# Redesigning a nanobody against a nucleotidyltransferase domain-containing protein

The target was a nucleotidyltransferase domain-containing protein from an Alphaproteobacteria bacterium.

Target sequence: MMVEPNRYEDQPFGLPPLTIDNIRRFLMGWPEIERIEIFGSRAMGNYRYNSDIDICVWGEAIDPDLFSRIRSGLQDLPIPYKIDVVQYETISHPPFKAHIDEHGVDFFKALKMGRGE

Starting nanobody, numbered sequentially along the chain: QVKLEESGGGLVQAGGSLRLSCAASERSVVDFMMAWFRQAPGAEREFVAVIGWNGEHTYYADSVKGRFTISRDNAKVTVYLQMNNLKREDTAVYFCAVLEYVGYIGRPEEYDYWGQGTQVTVSS

Structure prediction before any mutation:
Amino acid sequence: MMVEPNRYEDQPFGLPPLTIDNIRRFLMGWPEIERIEIFGSRAMGNYRYNSDIDICVWGEAIDPDLFSRIRSGLQDLPIPYKIDVVQYETISHPPFKAHIDEHGVDFFKALKMGRGE
Amino acid sequence: QVKLEESGGGLVQAGGSLRLSCAASERSVVDFMMAWFRQAPGAEREFVAVIGWNGEHTYYADSVKGRFTISRDNAKVTVYLQMNNLKREDTAVYFCAVLEYVGYIGRPEEYDYWGQGTQVTVSS
């Protein structure tokens, strides 16, 4: 089966609009979340069709219990992708934190740019 | 443009209650976070409460926690603030605000749309 090179290449992070909508609506339900970045291959542009969605969340009010609920909710979304979630404030590995600082892409700003704003 | 219209303000005795309402002009607001801020004379606008798009998750400033309740009715595209056990320090102009994108909920500059405000005055 020959598939067009990523048929969603013009979409934010190479993801289907329905996948983006599921993630966006979920995130807008949690006021404690202050910032969301996509990192990893989908932020860098070297993803495969089925690559995971790597998400970093920020929130000073997000304790471990709340983070666990946010992560579980994202992972339970009815989408055909695996979502890996980390909280920025709890990252203790400096190279990993630096990677997010350098390559992370603000999820909502990317959606706004994709809408031609 | 999204327009926000607050109502329900007024003069109330300390210990009393008021319920504020804020109606939005655009149905798109049902997908956004809605919040209340307040501003006393000579002070900066301060965060009071915020509610997620589906009404299930809320966050409150410490000064109002346990006394104020934020809620929303997406059929009416309206957010409410039930204020109980009011104190003189609650006297302020109360503003409705909408957050279109995830951001820092306590920072007024993060909010995309604002109402004109409604005065709440708590007397002794």

Nothing was measured in the laboratory; every structure and outcome here is a computational prediction.

## Design 1: F32I/Y104L

The binder's Phe32, in CDR1, only grazed the target's Met28, while its Tyr104, in CDR3, rested against the target's Glu34. Once F32I/Y104L was adopted, the binder was predicted to hold the target far more loosely, and the starting design remained the incumbent. The variant could not be placed reliably. Either lost aromatic ring may have supported its loop, but the two replacements could not be judged separately.

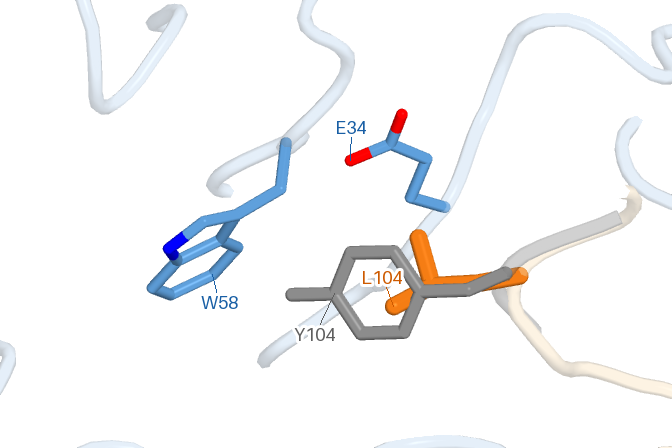
Y104L laid onto the earlier design's pose near the target's Glu34 and Trp58, with the old side chain gray, the new one orange and target residues blue. Throughout, dashed lines are the polar contacts of just the one model drawn; the text counts only contacts that most of the models share.

## Design 2: H57Y

The binder's His57, in CDR2, lay against the target's Gly29 and Trp30. With H57Y, predicted affinity stayed about where it was, and the incumbent was kept. Tyr57 found no lasting contact, and the binder shifted. The target's Pro31 exchanged the binder's Met33 and Val50 for Tyr59, and other contacts came and went around the target's Arg24, Arg25 and Met28. The gains apparently offset the losses.

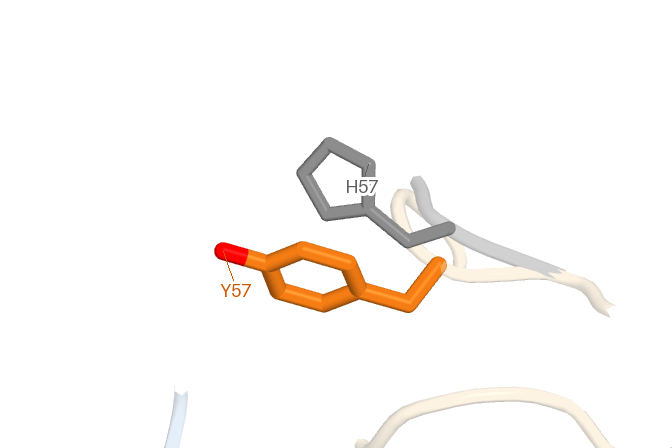
H57Y, with the old binder laid onto the new pose and no target residue near enough to draw.

## Design 3: W53D

The binder's Trp53, in CDR2, packed against the target's Arg25 and Met28 and hydrogen-bonded to the backbone of both. When W53D was introduced, predicted binding weakened sharply, so the replacement was dropped. No trustworthy pose emerged. An acid near an arginine looks attractive, but aspartate was probably too short and polar to cover the surface the tryptophan had covered.

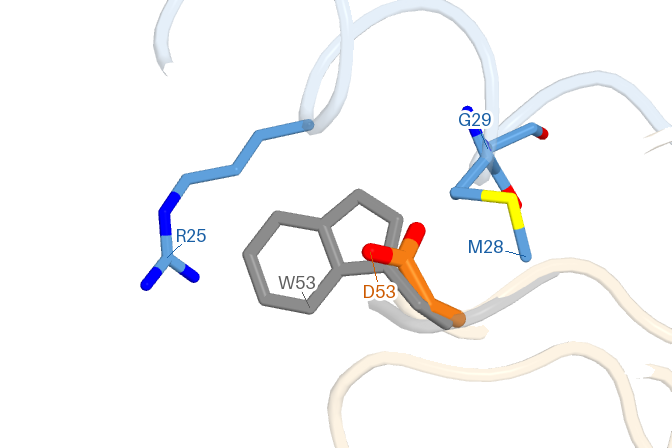
W53D beside the target's Arg25, Met28 and Gly29.

## Design 4: E100W

The binder's Glu100, in CDR3, formed a salt bridge with the target's Arg115. As a variant of the incumbent, E100W was predicted to be a much weaker binder and was set aside. Its position on the target was uncertain. Tryptophan cannot form the salt bridge, but the greater problem may have been fitting so large a ring into the loop.

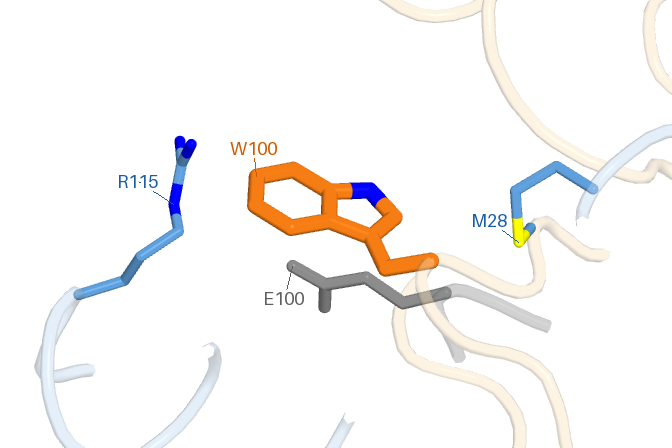
E100W with the target's Met28 and Arg115.

## Design 5: G103I

The binder's Gly103, in CDR3, made only glancing contact with the target's Ile33 and Glu34. Following G103I, predicted binding was greatly reduced, and the incumbent stood. The model settled on no dependable arrangement. A branched side chain probably crowded the target or restricted a bend that glycine had allowed.

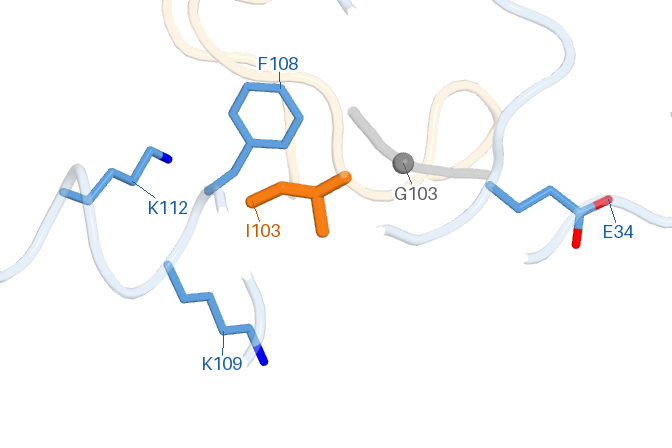
G103I among the target's Glu34, Phe108, Lys109 and Lys112.

## Design 6: G103D

The same binder glycine, at the edge of the target's Ile33 and Glu34, became aspartate. Once this replacement was made, the binder was expected to bind far more loosely, and glycine was retained. Again there was no reliable pose. Space may have been short even for aspartate, which would also have brought a negative charge near the target's Glu34.

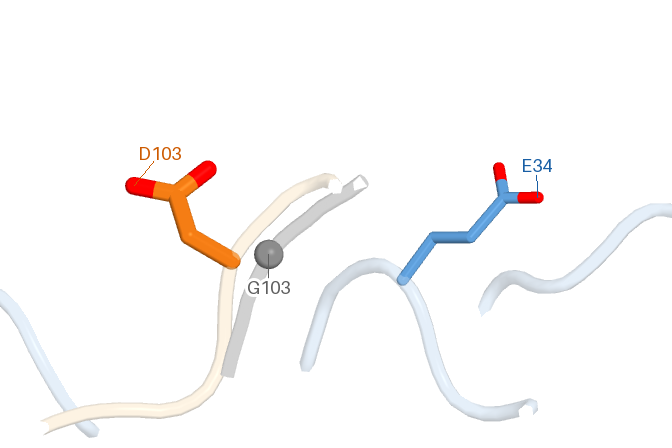
G103D next to the target's Glu34.

## Design 7: D31T

The binder's Asp31, in CDR1, made a salt bridge with the target's Arg25. With D31T, computed affinity was essentially unchanged, and the incumbent stayed. Thr31 merely brushed the target's Arg24 and Met28. The salt bridge evidently contributed little, as often happens when a charge pair is exposed to water.

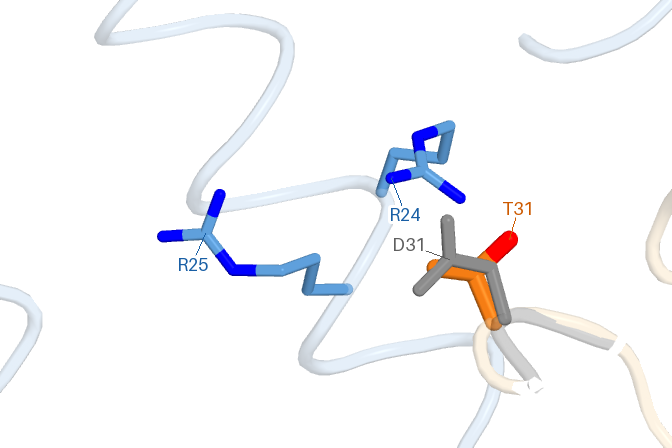
D31T near the target's Arg24 and Arg25.

## Design 8: H57V/E100K

These replacements removed the binder's His57, which touched the target's Gly29 and Trp30, and its Glu100, which paired with the target's Arg115. When H57V/E100K was introduced, predicted binding weakened, and neither replacement was kept. The pose was in doubt. Valine may have had too little reach, or lysine may have been repelled by Arg115.

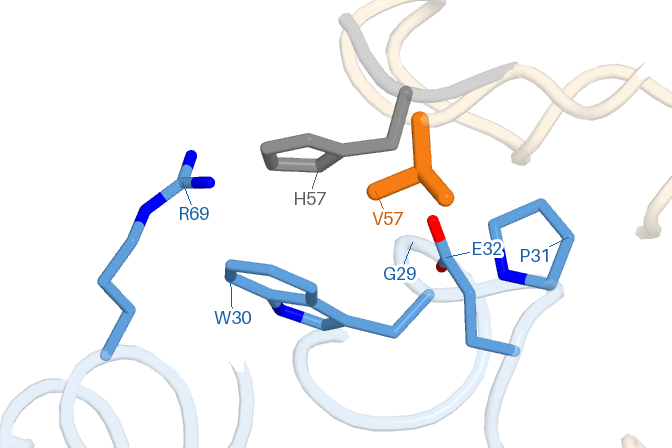
H57V laid onto the earlier design's pose, with the target's Gly29, Trp30, Pro31, Glu32 and Arg69.

## Design 9: I105V

The binder's Ile105, in CDR3, packed against the target's Pro31. As a variant of the incumbent, I105V was predicted to be a stronger binder, and it became the new incumbent. Val105 touched the same proline, so the contacts did not explain the gain. Being one carbon smaller may have let it sit more comfortably against the ring.

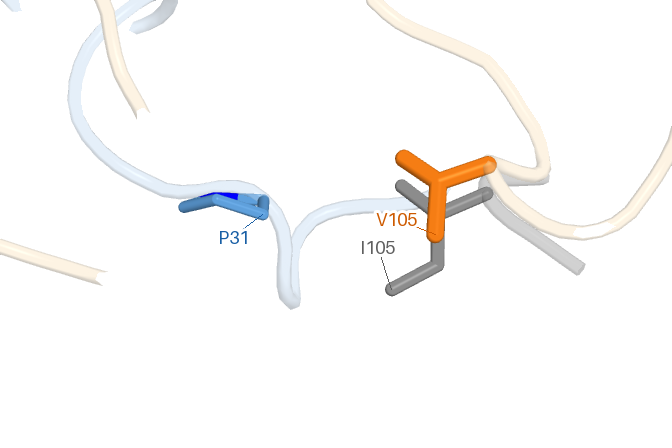
I105V against the target's Pro31.

## Design 10: H57R

The binder's His57, resting on the target's Gly29 and Trp30, was replaced with arginine. Following H57R, predicted binding was greatly enhanced, and this design took over as the incumbent. Arg57 kept both contacts, added the target's Pro31 and formed a salt bridge with the target's Glu32. Its long chain could both lie along this loop and deliver a charge to the acid, apparently outweighing any repulsion from the target's nearby Arg69.

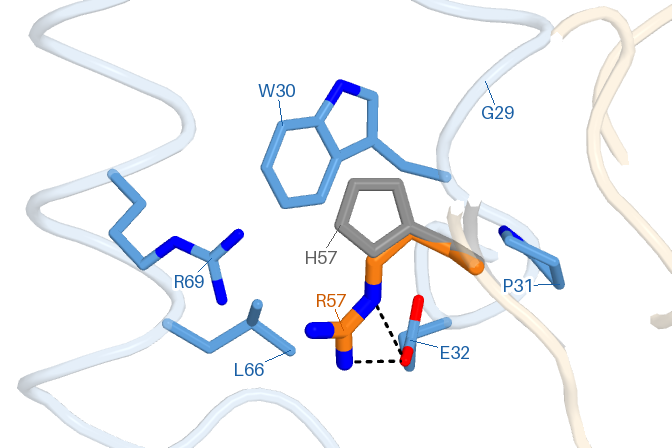
H57R with the target's Gly29, Trp30, Pro31, Glu32, Leu66 and Arg69.

## Design 11: V50L

The binder's Val50, in CDR2, also packed against the target's Pro31. Once V50L was adopted, the binder was predicted to bind much more loosely, so valine stayed. No convincing complex was found. Leucine is longer and branches farther out, which suggested that the space around the proline was too tight for it.

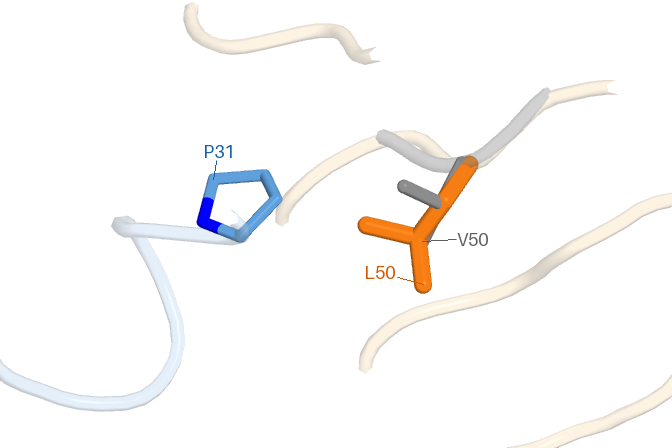
V50L beside the target's Pro31.

## Design 12: R57N

The binder's Arg57 covered the target's Gly29, Trp30 and Pro31 and paired with its Glu32. With R57N, predicted affinity fell steeply, and arginine was retained. Asn57 made no persistent contact. The binder shifted much as in design 2, and its Trp53 lost both hydrogen bonds to the target's backbone. Short, neutral asparagine presumably could supply neither the reach nor the charge.

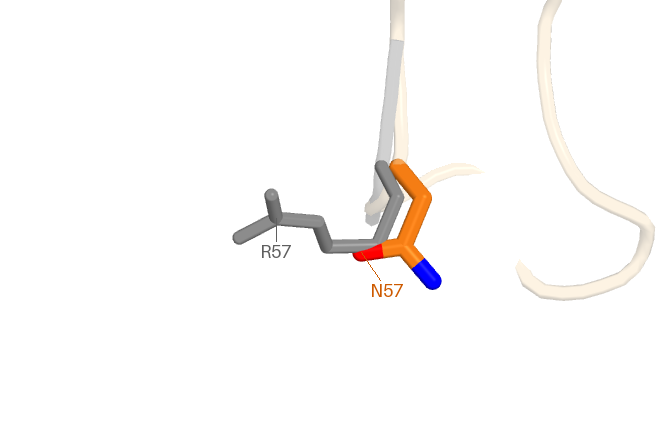
R57N, with the old binder laid onto the new pose and no target residue within drawing range.

## Design 13: Y101R/Y104K

The binder's Tyr101, in CDR3, packed against the target's Phe108 and Lys112 and hydrogen-bonded to its Arg115. The binder's Tyr104 lay on the target's Glu34. When Y101R/Y104K was introduced, predicted binding improved, making this the incumbent. Arg101 stayed on Phe108 and formed a salt bridge with the target's Asp106, while Lys104 still packed against Glu34. The binder's Val102 packed against the target's Arg35, and its Glu100 lost the bridge to Arg115. Both replacements put a positive charge near a target acid, which probably helped, though neither could be credited alone.

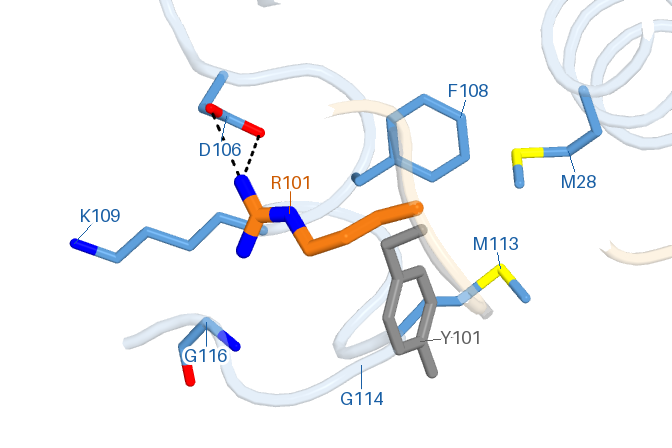
Y101R with nearby target residues, including Met28, Asp106, Phe108 and Lys109.

## Design 14: G103R/Y111R

The binder's Gly103 skimmed the target's Pro31, Ile33 and Glu34, while its Tyr111, in CDR3, had no regular partner on the target. As a variant of the incumbent, G103R/Y111R was predicted to be a far weaker binder and was discarded. Arg103 hardly engaged the target, and Arg111 made no stable contact. The binder's Val105 lost the target's Pro31, although its Phe32 and Arg57 gained some packing. Bulk at position 103 may have displaced the loop, but losing Tyr111 could also have mattered.

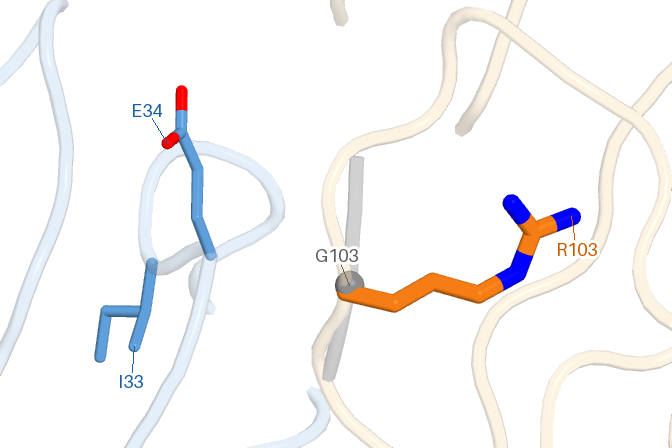
G103R near the target's Ile33 and Glu34.

## Design 15: K104R

The binder's Lys104 leaned on the target's Glu34. Following K104R, predicted binding was practically unaltered, and lysine stayed. Arg104 kept the packing and added a salt bridge with Glu34. Lysine may already have provided most of the available charge attraction.

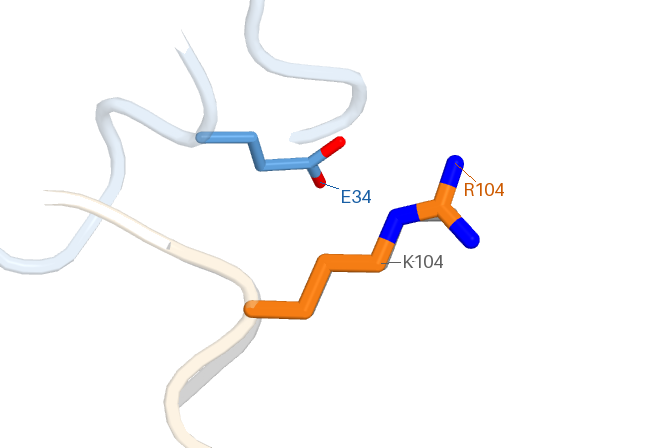
K104R alongside the target's Glu34.

## Design 16: V102W

The binder's Val102, in CDR3, nestled among the target's Leu27, Ile33, Arg35 and Phe108. Once V102W was adopted, the binder was expected to hold the target far more loosely, and the incumbent stood. Trp102 lost Arg35 but reached the target's Arg24, Ile36 and Phe107, and the binder's Gly103 gained a backbone hydrogen bond to the target's Glu34. These extra contacts did not account for the decline; the ring may have strained a pocket better sized for valine.

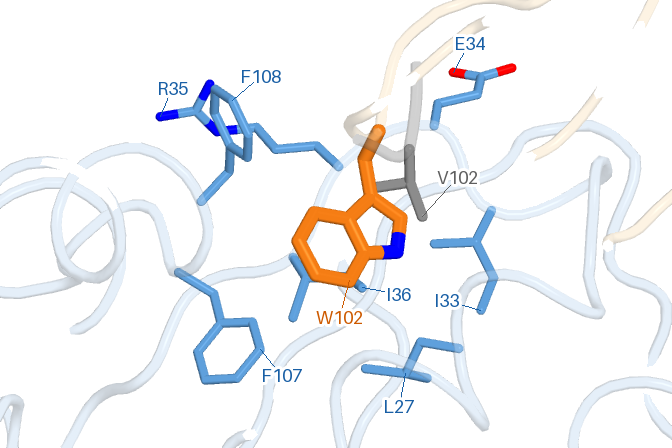
V102W among the target's Leu27, Ile33, Glu34, Arg35, Ile36, Phe107 and Phe108.

## Design 17: W53R/E100N

The binder's Trp53 packed and hydrogen-bonded at the target's Arg25 and Met28, while its Glu100 now only brushed the target's Met28 and Phe108. With W53R/E100N, computed affinity stayed roughly level, and neither replacement was carried forward. Arg53 preserved the packing and the backbone hydrogen bond to Met28, but lost the bond to Arg25 and brought a like charge close to it. Asn100 touched the target's Met113. Considered with W53D, this suggested that length mattered more than charge at position 53, although Asn100 could have masked a cost.

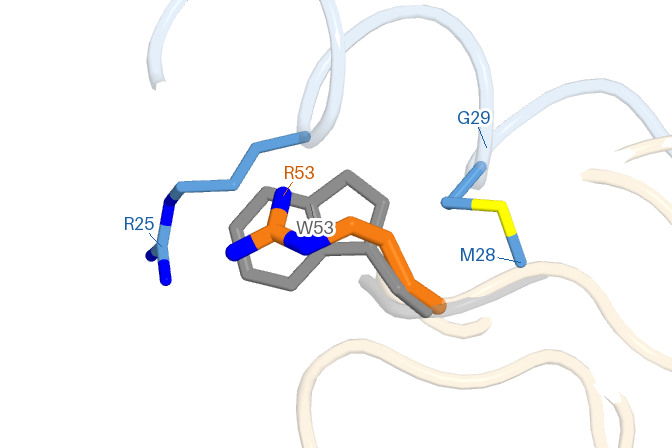
W53R beside the target's Arg25, Met28 and Gly29.

## Design 18: D31R/G103S

In the incumbent, the binder's Asp31 only grazed the target's Arg24, Arg25 and Met28, and its Gly103 skimmed the target's Pro31, Ile33 and Glu34. When D31R/G103S was introduced, predicted binding stayed about the same, and the incumbent was kept. Arg31 formed a salt bridge with the target's Asp21, and it packed and made a backbone hydrogen bond with the target's Arg24, whose like charge may have offset the benefit. Ser103 made little contact and was perhaps small enough to fit. The binder's Phe32 and Val102 also gained packing, on the target's Met28 and Ile36 respectively.

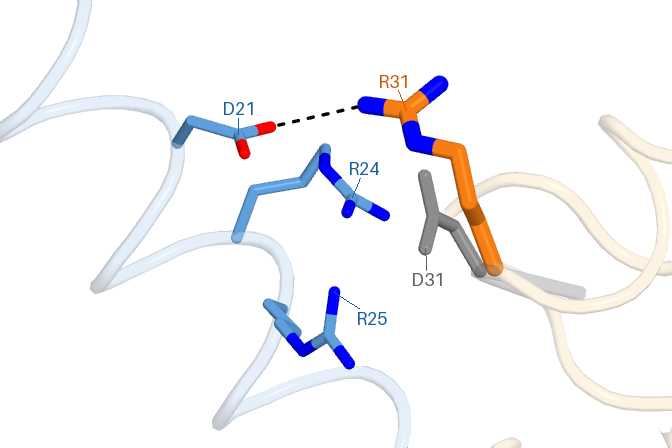
D31R with the target's Asp21, Arg24 and Arg25.

## The final design and what the target wants

The best overall was design 13, carrying H57R/Y101R/Y104K/I105V. It was predicted to bind far better than the starting nanobody, and its interface was modelled with confidence.

Final sequence: QVKLEESGGGLVQAGGSLRLSCAASERSVVDFMMAWFRQAPGAEREFVAVIGWNGERTYYADSVKGRFTISRDNAKVTVYLQMNNLKREDTAVYFCAVLERVGKVGRPEEYDYWGQGTQVTVSS

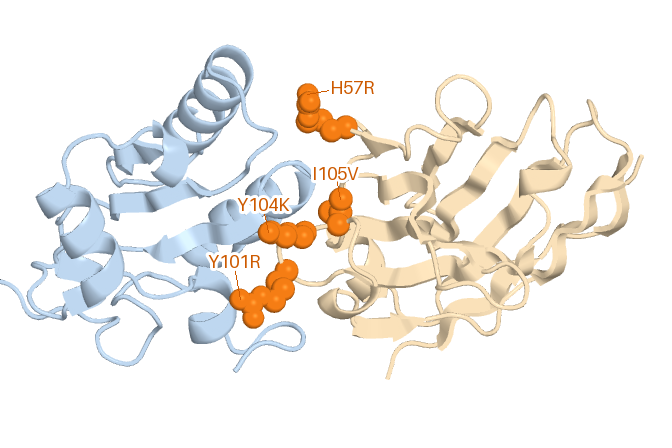
The final complex, with the target pale blue, the binder pale orange and side chains that differ from the start as orange spheres.

The predictions favored a closely fitted nonpolar center. The binder's Met33, Val50 and Val105 gathered around the target's Pro31, and its Val102 sat among the target's Leu27, Ile33, Arg35 and Phe108. Valine was preferred to the larger residues tried at binder positions 50, 102 and 105. Position 53 seemed to need a large or long side chain, such as tryptophan, across the target's Arg25 and Met28.

Around that center, the predictions favored long, positive side chains facing target acids. The clearest case was the binder's Arg57 with the target's Glu32. The binder's Arg101 near the target's Asp106 and its Lys104 near the target's Glu34 were favored as a pair, with arginine serving equally at 104. Binder position 31 was permissive, and gaining or losing a salt bridge did not always change predicted binding.

The predictions argued against short polar residues at binder positions 53 and 57, tryptophan at 100 or 102, leucine at 50, and the paired loss of aromatic rings in F32I/Y104L. At position 103 they favored keeping glycine, with serine the only alternative that appeared to be tolerated.